Researcher: The target is a cyclic nucleotide-binding domain-containing protein from Alphaproteobacteria. The site is a largely helical surface bordered by strands.

Target sequence: MEQVHLYKGEVAVMAGTEADHFFLVRHGRLTRVDINDKDSDYAENEMLGITNVLRRQAYRHTYVASLTTTLVKLDQSVITSRLAEQSKSFQALFGNIVGQLDGG

Starting binder: NGKEIFIHFVRIVVRAAKEGKIDPKAVVKDIAKLVDSVPPEEVKAIFAEVWKSMSPDAMAKIFVQIILFLMEEEDDKKKD

Structure prediction before any mutation:
């Protein structure tokens, strides 16, 4: 699993770039640069890019580390592969969660 | 019955995920086992029942827990 380490002020993702990966915050915090609203932040055990990656859409906002941050960089194809190993009922559960998160 | 047990368990996992107090590996592993007692076509209806009280933030936390479960299962398989 690839990890990304960011110092305070470093960019995690830029608005308008292709959303190829999920980013799980293992430690630290990501802050949206164009708004002063902590509800838009990603803290530990939260994941950036869920809807963007699932919908194959660009990131809509730029996020920077607001303190020293460690991200796990996750490829959608690895997740899809492991999901296929689960029961059909589990796959249905996951699909319903995904559907609710991305609207479609 | 298995359907009611599954619903109850999912509510527990959602609450614990919000509080950050559980071992996600153990809890999601139990969900994976229990969901098998529910036919795939019924999972949507059960999910809708639980869903009414959940925020998008809580749903994202469940997604993360499932991802961690899927990644942890790979590590176990490499011990052959």
């Amino acid at each position: 699993m690839e990890q990304v380490h960011l110092y305070k002020g470093e960019v995690a993702v830029m608005a308008g770039t292709e959303a190829d990966h999920f980013f799980l915050v293992r430690h630290g915090r990501l802050t949206r640069v164009d708004i002063n609203d902590k509800d838009s932040d990603y803290a530990e055990n939260e994941m950036l890019g869920i809807t963007n990656v699932l919908r194959r859409q660009a990131y809509r906002h730029t996020y920077v580390a607001s303190l020293t941050t460690t991200l796990v960089k996750l490829d959608q194809s690895v997740i899809t592969s492991r999901l296929a190993e689960q029961s059909k009922s589990f796959q249905a559960l996951f699909g319903n969660i995904v559907g609710q998160l991305d609207g479609g | 019955n298995g359907k009611e047990i599954f619903i109850h368990f999912v509510r527990i996992v959602v609450r614990a995920a919000k509080e950050g107090k559980i071992d996600p590996k153990a809890v999601v592993k139990d969900i994976a086992k229990l969901v098998d007692s529910v036919p795939p076509e019924e999972v949507k209806a059960i999910f809708a029942e639980v869903w009414k009280s959940m925020s998008p933030d809580a749903m994202a936390k469940i997604f993360v827990q499932i991802i961690l479960f899927l990644m942890e299962e790979e590590d176990d398989k490499k011990k052959d």

Modeller: Every structure here, and every verdict on whether binding rises, falls or holds, is computed rather than measured.

Researcher: Does the binder replacement I66E improve binding?

Modeller: No, predicted binding is far worse. In the binder's fourth helix, I66 rests against target F90, F94 and I97. With glutamate, no reliable complex emerges, probably because burying a charge among these hydrophobic residues is costly.

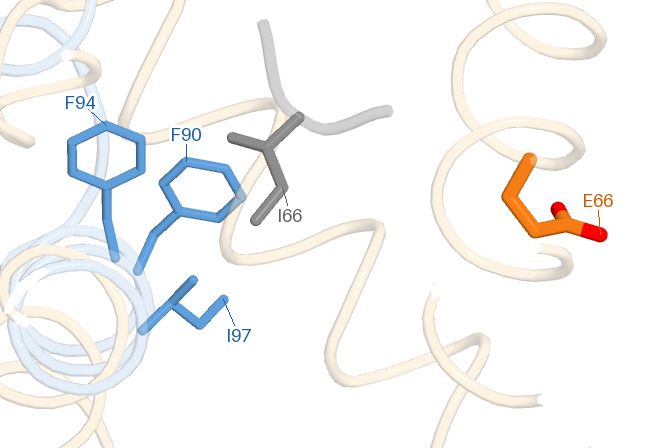
I66E overlaid on the starting pose near target F90, F94 and I97, with the old side chain gray, the new orange and target residues blue. Only one of the repeated predictions is pictured each time, with dashes for its possible hydrogen bonds; the discussion ignores those that don't recur across predictions.

Researcher: Is the effect of P40I+L70V positive, negative or null?

Modeller: Strongly negative, as modelled. Binder P40, in the third helix, meets target K88, while binder L70, in the fourth, meets target R82, Q86 and F90. The candidate's placement is uncertain. Valine may reach too little of that surface, but either replacement could be responsible.

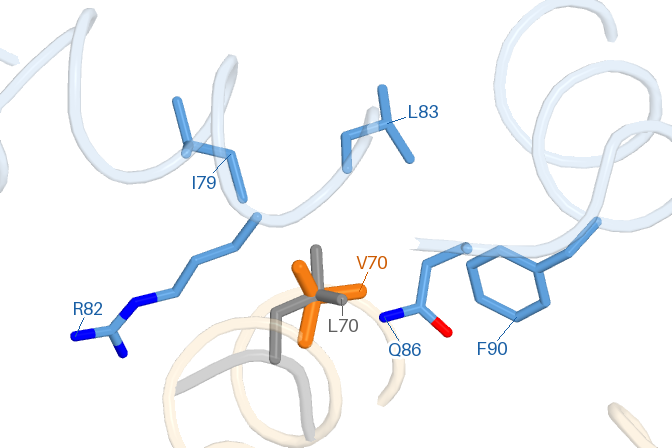
L70V beside target I79, R82, L83, Q86 and F90.

Researcher: Is F47T+F63T deleterious?

Modeller: No, it is predicted to be advantageous and becomes the running best. Binder T47 keeps phenylalanine's contact with target L93 and hydrogen-bonds to target N96. Binder T63 retains target I50 and L101 but gives up F22, M47, F94 and I97. Meanwhile, binder V35, I67 and L70 gain target L93, F22 and I79, respectively. Smaller side chains may let the helices settle better, though neither replacement can take sole credit.

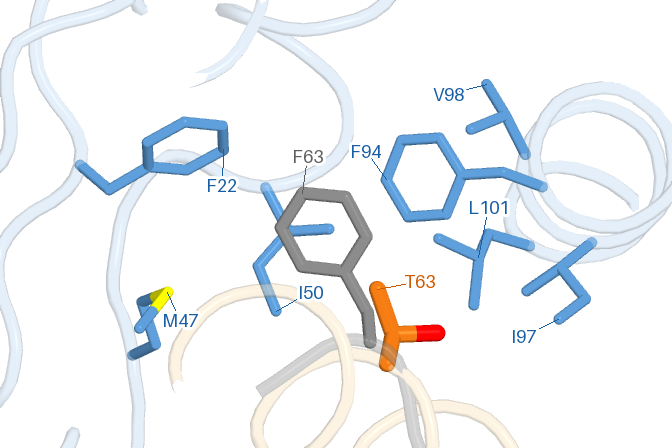
F63T among target F22, M47, I50, F94, I97 and L101.

Researcher: Does L70Y+E73L strengthen binding?

Modeller: No, computed binding drops sharply, with no dependable arrangement. In the running best, binder L70 nestles among target I79, R82, L83, Q86 and F90, and binder loop residue E73 hydrogen-bonds to Q86. Tyrosine may be too bulky, and leucine cannot make that side-chain bond.

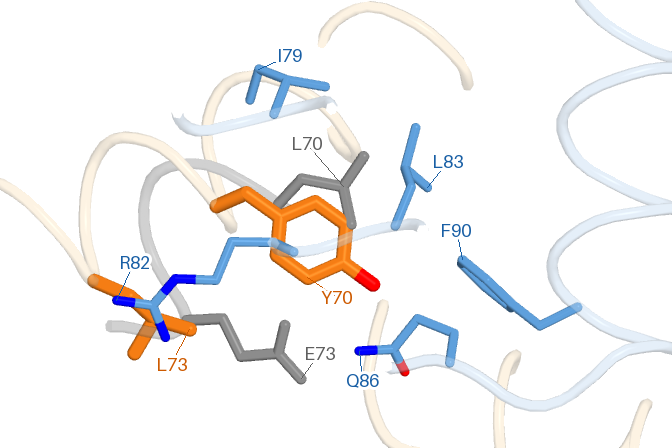
L70Y+E73L near target I79, R82, L83, Q86 and F90.

Researcher: What is the effect of V35A+P39D+V43S+A48G?

Modeller: Very negative in the prediction. Binder A35 loses target L93, and binder S43 loses A92 and L93. Binder A35, D39 and S43 form hydrogen bonds with target S89, and binder G48 with target Q100, all involving backbone. These apparently cannot offset the lost hydrophobic cover, and glycine may also loosen the third helix.

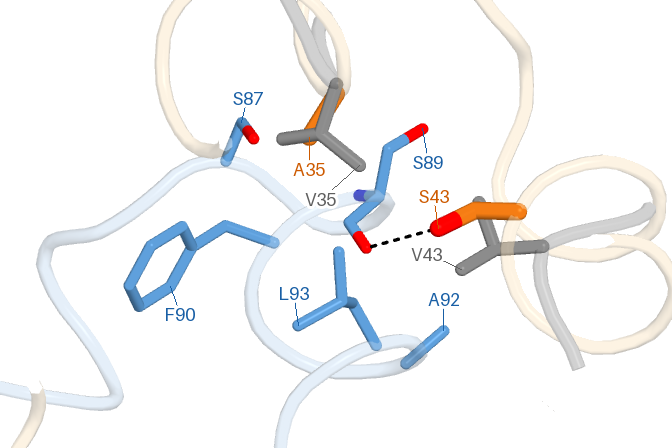
V35A+V43S around target S89, F90, A92 and L93.

Researcher: Does D36W+K44R+W51D+M59Q harm binding?

Modeller: Yes, severely, according to the model, which finds no trustworthy complex. Beforehand, binder D36 hydrogen-bonds to target S87, K44 grazes target N96, W51 covers target L93, N96, I97 and Q100, and M59 touches the last two. Swapping tryptophan's broad ring for a small charged group is a plausible culprit, but it is not isolated.

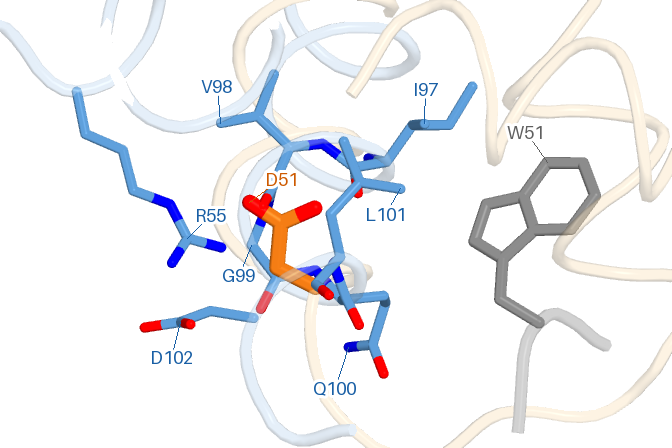
W51D overlaid on the earlier pose near target I97, Q100 and L101.

Researcher: Does D36N+M59L+I67V+E74G bind better?

Modeller: No, predicted binding stays about the same, and the running best stands. Binder N36 preserves the hydrogen bond to target S87. Binder L59 loses target I97, V67 loses target F94, and G74 loses target R82, while binder E73 releases target Q86. These contacts seem dispensable in this combination.

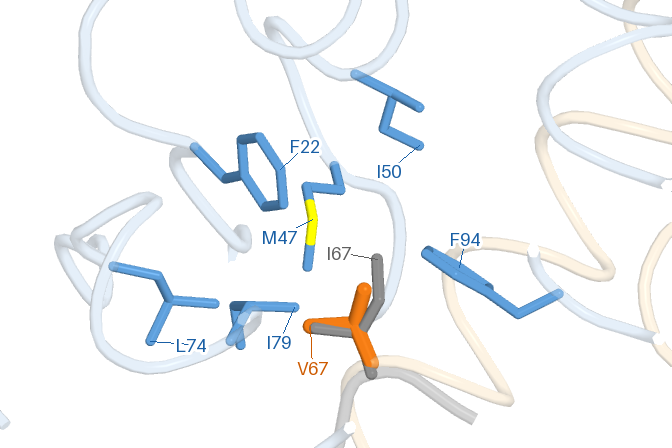
I67V beside target F22, M47, I79 and F94.

Researcher: Is M59F positive, negative or null?

Modeller: Essentially null, as computed, so it is not kept. Binder F59 meets target I97 and Q100 just as methionine does, and binder T63 picks up target F94. The position appears to accept different hydrophobic shapes without rewarding extra bulk.

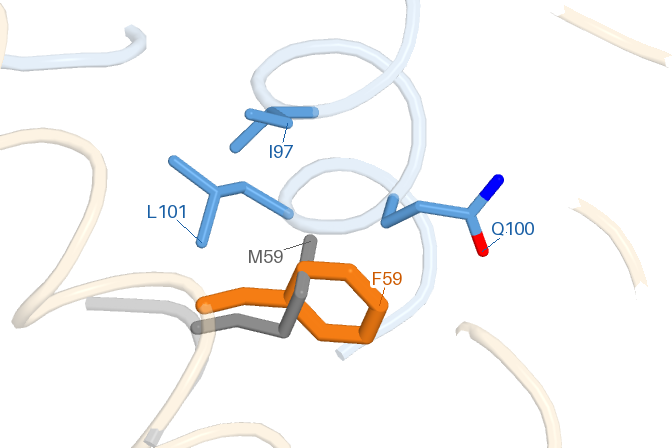
M59F next to target I97, Q100 and L101.

Researcher: Is V38M+I66M+E72Q+E73D detrimental?

Modeller: Yes, modelled binding weakens. Binder M38 keeps its backbone bond to target S89, M66 adds target L93 and I97 to F90 and F94, and Q72 gains a backbone bond to target R82. However, binder D73 loses target Q86, and binder V43 and E74 lose target A92 and R82, respectively. Flexible methionine may cost more to hold in place, but the contacts give no clear cause.

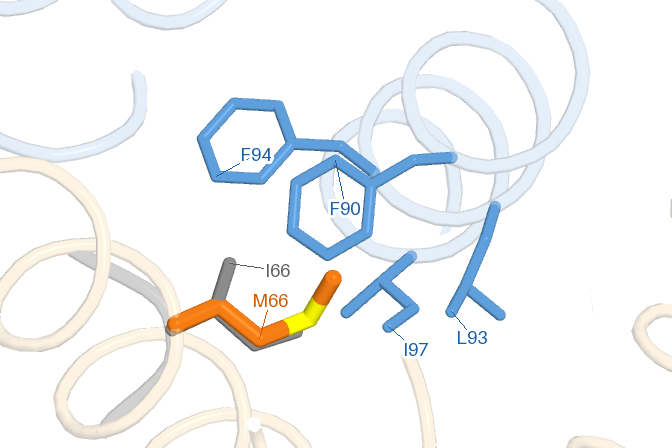
I66M against target F90, L93, F94 and I97.

Researcher: Does V43D raise affinity?

Modeller: No, it is expected to bind much worse, and its placement is unresolved. Binder V43, in the third helix, lies against target S89, A92 and L93. Aspartate would probably have to shed water against a mostly nonpolar patch with no compensating charge.

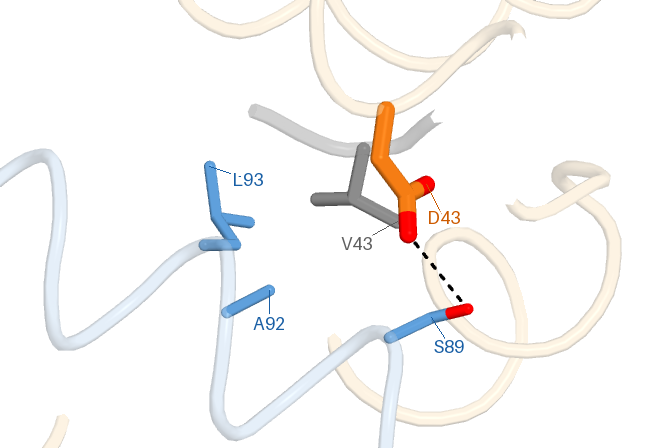
V43D facing target S89, A92 and L93.

Researcher: Which way does P39Q+K44L+E73T+E74D move affinity?

Modeller: Upward, in the prediction, making this the running best. Binder L44 lies against target A92 and N96, where lysine only brushes N96. Binder Q39, like proline, skims target S89. Binder T73 trades the bond to target Q86 for a faint touch on R82, and D74 loses R82. The added packing at 44 may explain the gain, though all four replacements arrive together.

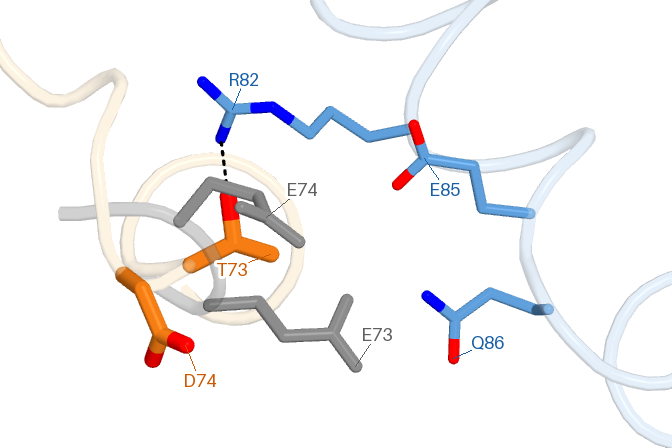
E73T+E74D near target R82, E85 and Q86.

Researcher: Is L44I deleterious?

Modeller: No, it improves computed binding and is carried forward. Binder I44 keeps target N96 but loses A92. Elsewhere, binder E72 gains a backbone hydrogen bond to target R82, and binder I67 loses target I50. Isoleucine's branching may seat the binder better, though its own contacts do not explain the gain.

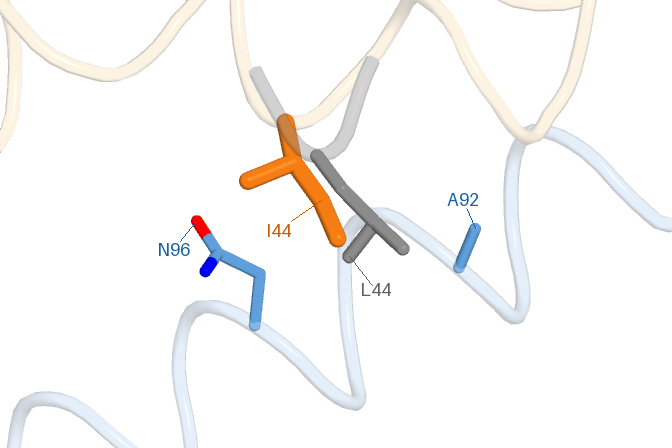
L44I beside target A92 and N96.

Researcher: Does G2L+I67V tighten binding?

Modeller: No, predicted binding falls steeply. Binder position 2, in the first helix, makes no lasting target contact either way. Binder V67 keeps target F22 and M47 but exchanges I79 for I50 and F94. Binder I31 and W51 both lose target L93, and T63 loses I50, suggesting a wider shift.

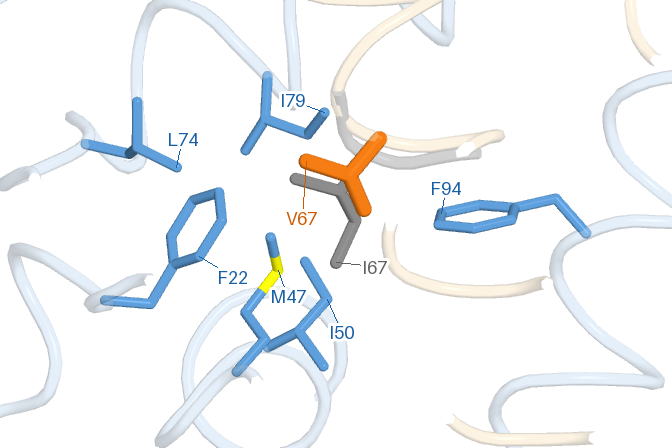
I67V among target F22, M47, I50, I79 and F94.

Researcher: Is V35P+V43A positive, negative or null?

Modeller: Negative, as modelled. Binder P35 loses valine's hold on target S89, F90 and L93, while binder A43 keeps L93 but loses S89. The bond from binder D36 to target S87 also disappears. Proline may distort the second helix, and new contacts from binder L34 and Q39 to target S89 apparently do not compensate.

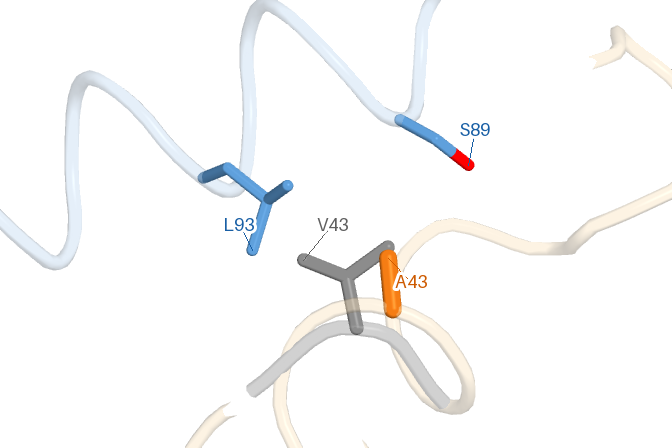
V43A near target S89 and L93.

Researcher: Is I67V alone harmful?

Modeller: Yes, it lowers expected affinity. Binder V67 again keeps target F22 and M47 and loses I79, gaining F94. Isoleucine's extra carbon seems useful here, although the earlier neutral combination containing valine, which retains I79, suggests that context matters. The steeper fall with G2L implies that it adds a cost too.

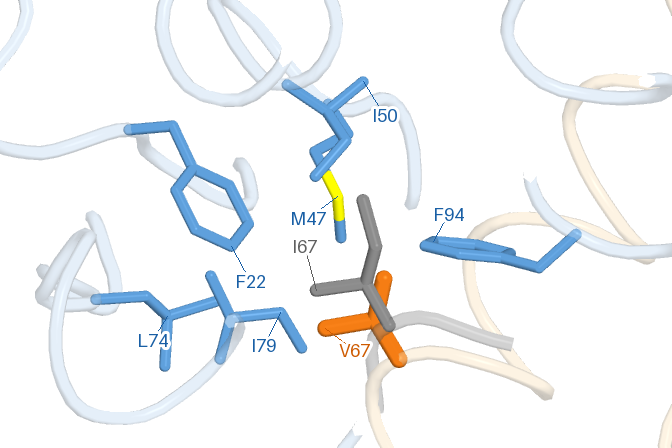
I67V alongside target F22, M47, I79 and F94.

Researcher: Does I31L improve binding?

Modeller: No, predicted binding is about unchanged, so I31 stays. Either side chain in the binder's second helix touches target L93, and binder I67 regains target I50. Similar size and hydrophobicity probably make the two interchangeable.

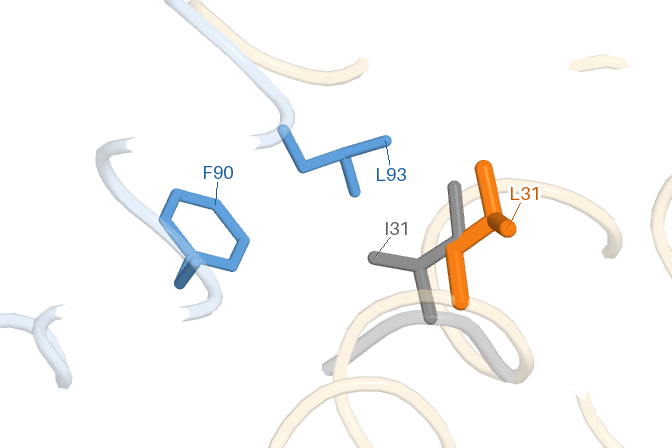
I31L beside target F90 and L93.

Researcher: Which design comes out best overall?

Modeller: The one carrying P39Q+K44I+F47T+F63T+E73T+E74D. It has a confidently modelled interface and is predicted to bind far better than the start.

Final binder: NGKEIFIHFVRIVVRAAKEGKIDPKAVVKDIAKLVDSVQPEEVIAITAEVWKSMSPDAMAKITVQIILFLMETDDDKKKD

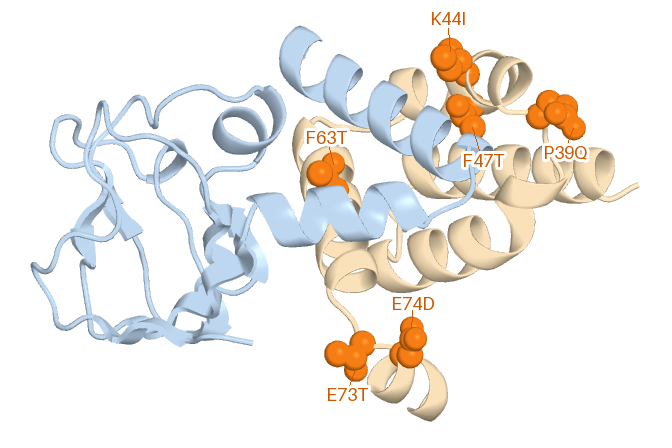
The final complex, with the target pale blue, the binder pale orange and side chains differing from the start as orange spheres.

Researcher: What does this target want from a binder?

Modeller: The predictions favor hydrophobic coverage of target F90, L93 and F94 by binder V35, V43 and I66, with I67 reaching target F22, M47 and I79, and L70 fitting between I79 and F90. They favor isoleucine at binder 44 and the threonine pair at 47 and 63 over phenylalanines. Binder W51 covers target L93, I97 and Q100, and D36 hydrogen-bonds to target S87, though neither is examined alone. Binder 31 and 59 tolerate other hydrophobic residues.

The predictions disfavor negative charge at binder 43 or 66 and, in the final setting, shortening I67. With less certainty, because the replacements come in groups, they also argue against resizing L70, putting alanine or proline at 35, or making 51 acidic.